The starting design is a 63-residue minibinder that lays its first helix against a polyketide cyclase from Actinomycetes, with its first strand adding support at the edge. All structures and outcomes here are computed rather than measured, with effects on binding inferred from models of the complex and how their interfaces score.

Target sequence: MGVSGHRVEASRVMSVDPDAAFARLMNARLTDVFTRRYAAMPAVTDVTDQPGDWGVVGQTRTIVLADGGRLRETLTEIERPHHFAYRLDEIEGPLRHFVRTIDGAWTIAPHDEGARIGWAWTFYPKTSPARLTTSVIGRMWMGYAERALTELEAILTRD

Starting binder sequence: MTELERLIKMLEAMEKMLLEAEAEEEAEANDEIETVTNTLTHNFTEDGEPYTITVTVTKRRKN

Modelled complex:
């Protein structure tokens, strides 16, 4: 069986300049965007082990979660000014039982006088039985993403 | 407790949290709703044995 995952996505049109949005999203403090838990999806409480300015493919950092979990984030693709992607792995905490890795991506596209900001995850289950959890995790992610995009919109439009 | 039983218990806990969050959102979106009941049922087979997991959450509006 080839590698297959469970994809979820969300987007929002925001009154922001697309080029400025890309730079600000790339450099956003994750603790400012992911402030609200949704179900079992925790807020981000810290980011550690970041080796300077974020924005070079191959960079890694550690995301610390409110439930005590941790994720290693690796930047995997950058197409300025409209796309970047990353992988979450070395998962510590409750999610480690269900998910081996997550591929994430952000997309910024011009839309009318602003931009459509898109966010997507693809979950790769850890084991065959863990597939039971992917739809549940995906539904939790949808609520989490709504909250995260709301915080991000406030950040991107407040200037 | 077997590893499968642990997985099922953790899944039930996540489903409960999910159904609670969804019920809360539904109640917040409509002031006329006093009670929200959400149910999720999973059927699966592991090692040739069938399993069914049902989680039900009821959220009632209270002061």
């Amino acid at each position: 069986m080839g590698v297959s995952g469970h994809r979820v996505e969300a987007s929002r049109v925001m009154s922001v300049d697309p080029d400025a949005a890309f730079a600000r999203l790339m450099n956003a403090r994750l603790t400012d965007v992911f402030t609200r838990r949704y179900a079992a999806m925790p807020a981000v409480t810290d980011v550690t082990d970041q080796p300077g300015d974020w924005g070079v493919v191959g960079q890694t950092r550690t995301i610390v979660l409110a439930d005590g979990g941790r994720l290693r984030e690796t930047l995997t693709e950058i197409e300025r000014p409209h796309h970047f992607a990353y992988r979450l792995d070395e998962i510590e905490g409750p999610l480690r039982h269900f998910v081996r890795t997550i591929d994430g991506a952000w997309t910024i596209a011009p839309h009318d006088e602003g931009a459509r900001i898109g966010w997507a995850w693809t979950f790769y289950p850890k084991t065959s039985p863990a597939r039971l959890t992917t739809s549940v995790i995906g539904r939790m992610w949808m609520g989490y993403a709504e909250r995260a995009l709301t915080e991000l919109e406030a950040i991107l439009t407040r200037d | 407790m077997t590893e499968l039983e642990r997985l099922i218990k953790m899944l039930e806990a996540m489903e409960k949290m999910l159904l609670e969050a969804e019920a809360e959102e539904e109640a917040e979106a409509n002031d006329e709703i006093e009670t929200v009941t959400n149910t999720l049922t999973h059927n699966f087979t592991e090692d040739g044995e069938p399993y069914t997991i049902t989680v039900t959450v009821t959220k009632r509006r209270k002061n």

The binder's Leu7, Met10, Leu11 and Met14 cover a largely hydrophobic target patch that includes Phe98, Pro129, Leu132, Val136 and Met140. Further along the helix, Met17 and Ala21 rest on the target loop from Tyr38 to Ala40, and Glu22 pairs with the target's Arg139. Each step alters the best design so far, called the incumbent.

The first step makes three substitutions in the binder: Met14 to Leu, Glu22 to Asp and Glu46 to Trp. Met14 sits among the target's Phe98, Thr133, Ile137 and Met140, Glu22 holds its salt bridge, and Glu46, on the strand, grazes the target's Pro129. Predicted affinity increases greatly, and all three are carried forward.

Leu14 occupies much the same site, Asp22 keeps the salt bridge and adds hydrogen bonding to the target's Tyr38, and Trp46 lies against Pro129. The binder's Glu25 gives up a hydrogen bond to Tyr38 and pairs with the target's Arg147, while its Glu28 pairs with the target's Arg36. Better charge pairing and added nonpolar contact may both help, but no single substitution can take the credit.

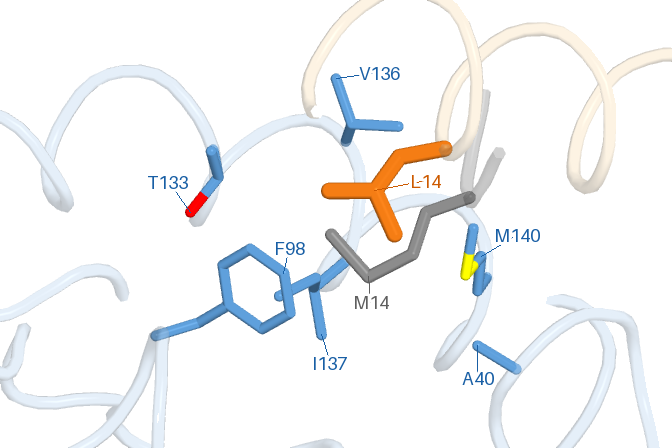
Met14 to Leu, with the old side chain gray, the new one orange and target residues, including Phe98, Thr133 and Met140, blue. Throughout, dashed lines are the polar contacts of just the one model drawn; the discussion ignores those that don't recur across predictions.

The next step changes the binder's Glu25 to Ala, removing the acid that pairs with the target's Arg147. Computed binding goes down sharply, and the incumbent stays. The variant has no reliable placement on the target, which suggests that this version of the binder leans on that salt bridge.

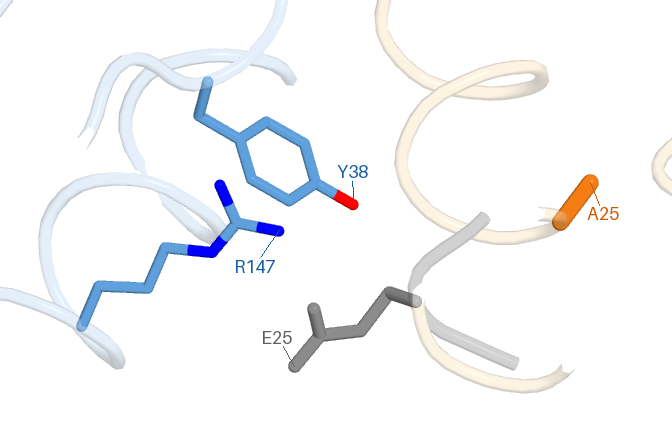
Glu25 to Ala, overlaid on the incumbent's pose beside the target's Tyr38 and Arg147.

Asp22 to Val replaces the binder residue that bonds with both Tyr38 and Arg139 of the target. The result is far inferior by the score, with no convincing bound arrangement. Valine's side chain offers neither charge nor hydrogen bonds, so the loss of these polar links is the likely cause.

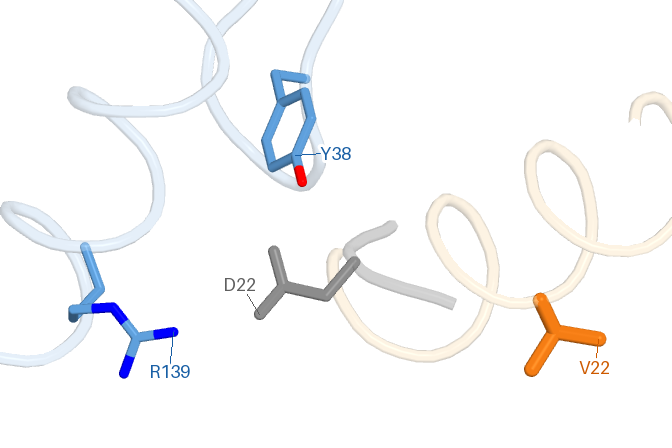
Asp22 to Val, overlaid on the incumbent's pose near the target's Tyr38 and Arg139.

Asp22 to Thr puts a hydroxyl group in place of the same acid, facing the target's Tyr38 and Arg139. Predicted affinity decreases steeply, and Asp22 is retained. The complex is again uncertain. Polarity without charge seems insufficient, although threonine and valine also share a branch at the beta carbon, which helices tolerate poorly.

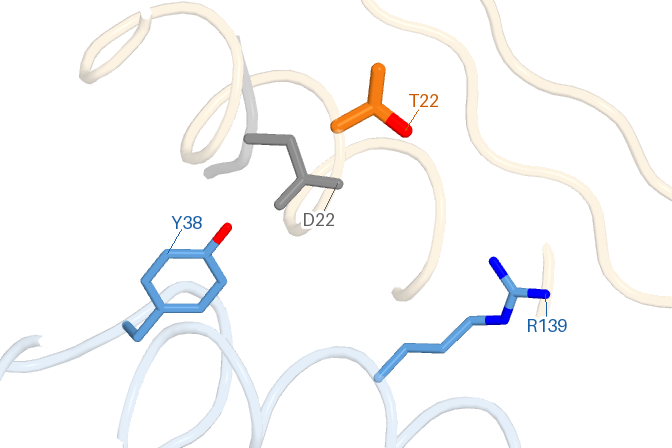
Asp22 to Thr, with the target's Tyr38 and Arg139.

Ala21 to Leu enlarges a binder side chain that rests on the target's Tyr38 and Ala39. This variant is much inferior by the score and finds no dependable docking position. The helix probably runs too close to the loop here to leave room for leucine.

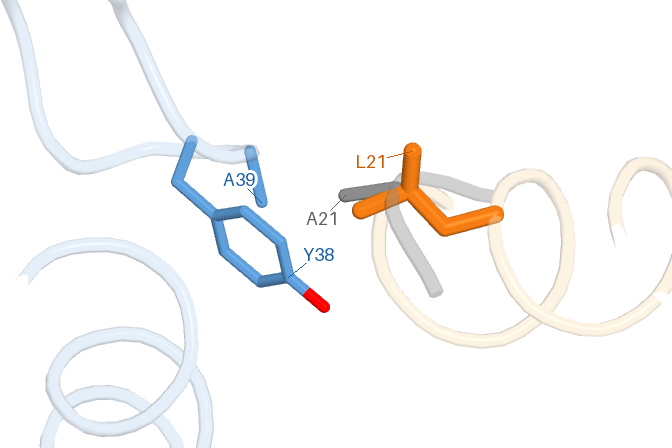
Ala21 to Leu, beside the target's Tyr38 and Ala39.

Glu15 to Pro alters a residue in the middle of the binder helix that leans on the target's Val136. Computed binding goes down a long way, leaving no trustworthy contacts to inspect. Proline lacks the backbone hydrogen that a helix needs, so it probably distorts the main binding surface.

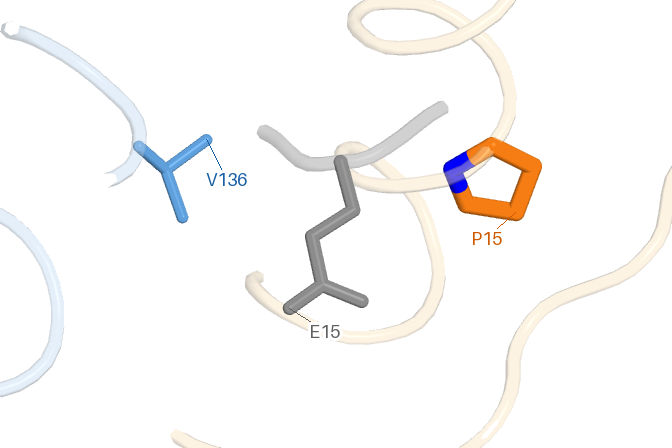
Glu15 to Pro, overlaid on the incumbent's pose next to the target's Val136.

On the binder's strand, His42 to Met replaces a residue that only brushes the target's Leu132 and Val136. Predicted affinity decreases greatly, and the binder's placement becomes uncertain. Such light contacts do not explain so large a loss.

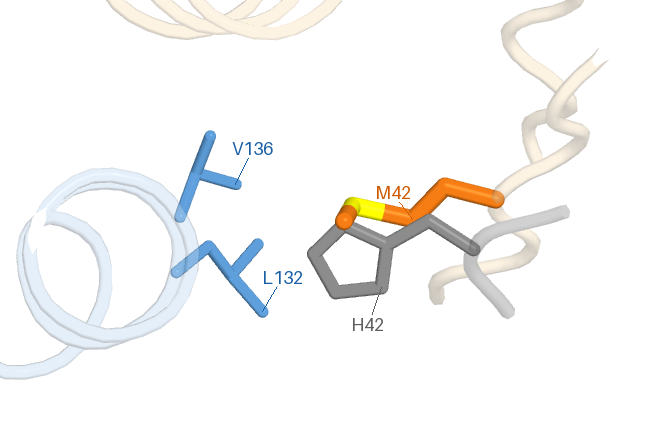
His42 to Met, with the target's Leu132 and Val136.

Glu15 to Met returns to the binder position lying against the target's Val136. The variant is superior by the score and becomes the incumbent. Met15 keeps that contact while the binder's Leu18 loses its own with Val136, and the binder's His42 gains a hydrogen bond to the backbone of the target's Leu132. Methionine plausibly suits a valine neighbor better than a charged group does and, unlike proline, favors a helix.

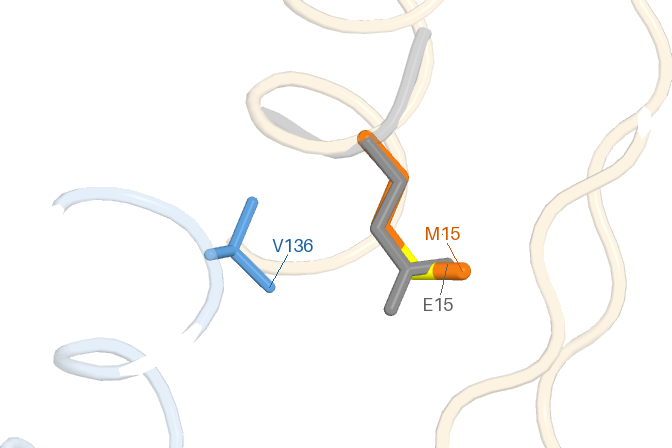
Glu15 to Met, beside the target's Val136.

Glu25 to Asp shortens the binder acid paired with the target's Arg147. Computed binding is essentially unchanged, so Glu25 stays. Asp25 keeps the salt bridge and also touches the target's Tyr38, suggesting that either length can be accommodated.

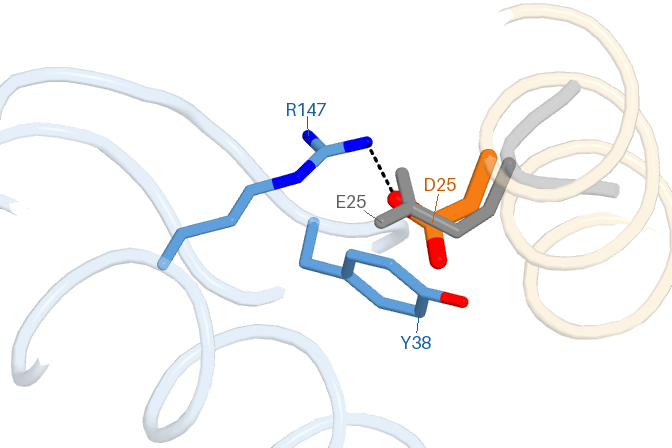
Glu25 to Asp, with the target's Tyr38 and Arg147.

Ala27 to Leu changes a position on the binder helix that has no consistent contact with the target. Predicted affinity increases, and Leu27 joins the incumbent. Leucine makes no lasting contact either, so the interface does not explain the gain, though an effect on the binder's own fold is possible.

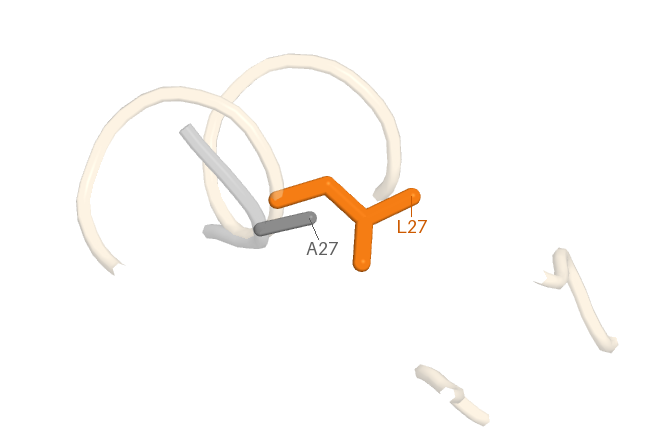
Ala27 to Leu, with no target residue near enough to be drawn.

Leu11 to Lys puts a charge on a binder position nestled against the target's Thr133. By the score it is far inferior, and no clear bound position emerges. The likely cost is burying a charged group in mostly nonpolar surroundings.

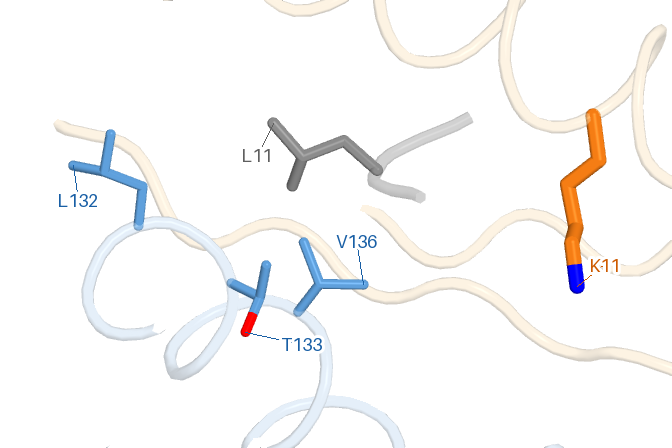
Leu11 to Lys, overlaid on the incumbent's pose among the target's Leu132, Thr133 and Val136.

One turn earlier in the helix, Leu7 to Arg replaces a side chain in contact with the target's Leu132. Computed binding goes down heavily. Arg7 lies against the target's Pro129 instead, and the binder's His42 loses touch with the target's Val136. Arginine finds no salt bridge here and seems a poor cover for this hydrophobic edge.

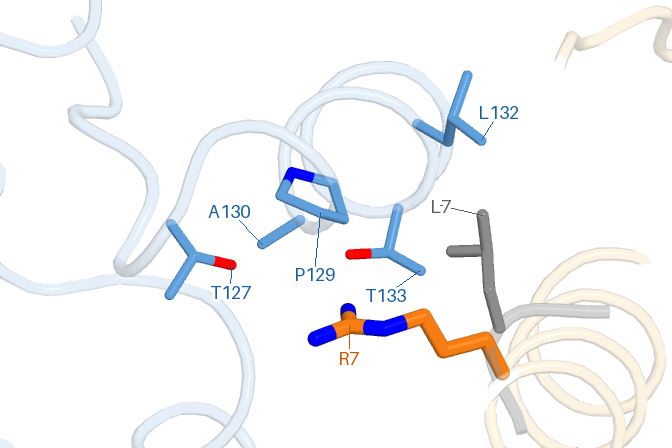
Leu7 to Arg, near the target's Pro129, Leu132 and Thr133.

Leu14 to Ile swaps in an isomer where the binder meets the target's Phe98, Thr133, Ile137 and Met140. Predicted affinity decreases, and leucine stays. Ile14 touches all the same residues and the target's Val136 too, so lost contacts are not the explanation. Its beta branch may fit the site or the helix less comfortably.

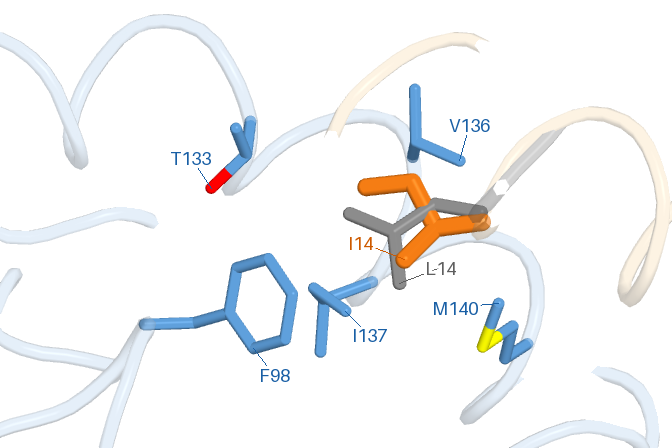
Leu14 to Ile, among the target's Phe98, Thr133, Val136, Ile137 and Met140.

Glu25 to Ala is now tried on an incumbent carrying Met15 and Leu27, again removing the partner of the target's Arg147. Computed binding holds about level, and the incumbent is kept. Ala25 only skims the target's Tyr38 and Arg147. The same substitution was very costly earlier, so the intervening changes may have made the salt bridge dispensable. A result on one background need not carry over to another.

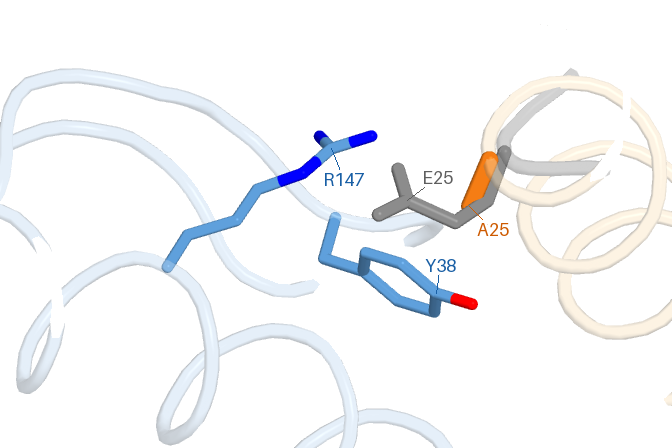
Glu25 to Ala, with the target's Tyr38 and Arg147.

Leu18 to Glu introduces an acid where the binder presses on the target's Arg139 and Met140. The variant is far inferior by the score. Glu18 keeps both contacts and forms a salt bridge with Arg139, but the binder's Asp22 loses its own. On the strand, His42 and Phe44 lose their hydrogen bond and packing, respectively, with the target's Leu132. The new acid appears to compete with an existing pair while placing charge beside a nonpolar methionine.

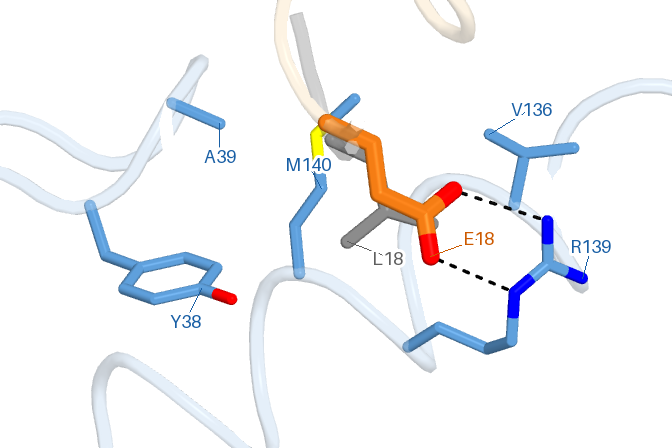
Leu18 to Glu, with target residues including Val136, Arg139 and Met140.

Another step combines Leu11 to Pro, Asp22 to Ser and Glu28 to Ala. In the incumbent, Leu11 touches the target's Thr133, Asp22 bonds with its Tyr38 and Arg139, and Glu28 pairs with its Arg36. Predicted affinity decreases greatly, and none is kept. Pro11 and Ser22 make only glancing contacts, and Ala28 makes no steady one. A disturbed helix and lost salt bridges could both contribute, but their shares cannot be separated.

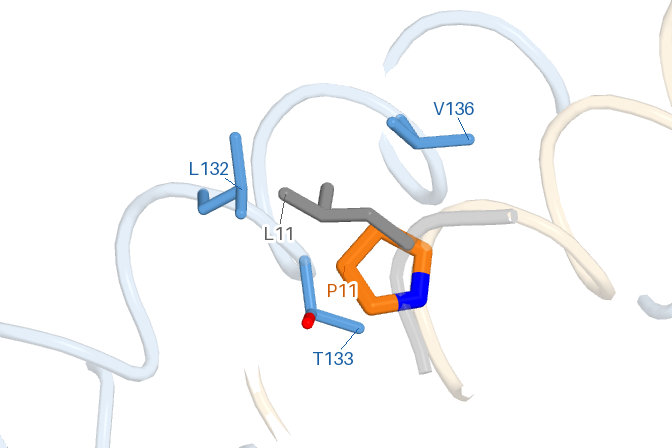
Leu11 to Pro, beside the target's Leu132, Thr133 and Val136.

The best design overall carries Met14 to Leu, Glu15 to Met, Glu22 to Asp, Ala27 to Leu and Glu46 to Trp. It is far superior to the start by the score, and its interface is predicted with confidence.

Its sequence is: MTELERLIKMLEALMKMLLEADAEEELEANDEIETVTNTLTHNFTWDGEPYTITVTVTKRRKN

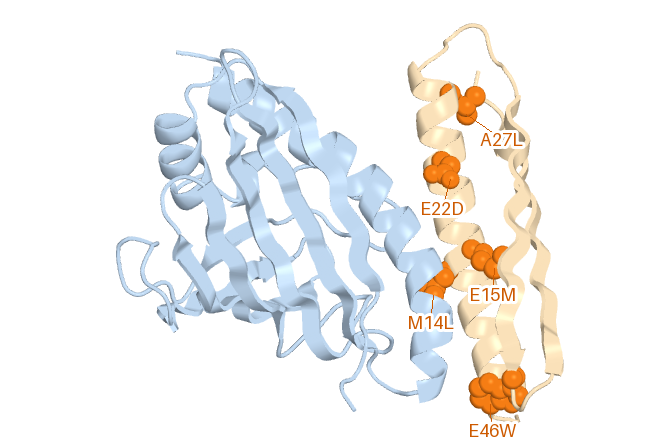
The whole final complex, with the target pale blue, the binder pale orange and side chains that differ from the start shown as orange spheres.

Against this target, the predictions favor an unbroken helix whose binding face runs from nonpolar to acidic. Leucines at binder positions 7, 11, 14 and 18, with methionines at 10 and 15, cover the target's Phe98 and its helical surface from Leu132 to Met140. A small alanine at 21 fits against the target loop, and aspartate at 22 links the target's Tyr38 and Arg139. Acids at 25 and 28 meet the target's Arg147 and Arg36, although position 25 is tolerant in the later designs and 28 is never tested alone.

On the binder's strand, the favored design keeps His42, Phe44 and Trp46 around the target's Leu132, with the separate worth of the last two unknown. Away from the interface, leucine is preferred to alanine at 27. The predictions disfavor proline within the helix, charged replacements for the leucines at 7, 11 and 18, bulk at 21, beta branching at 14, methionine at 42 and loss of the acid at 22.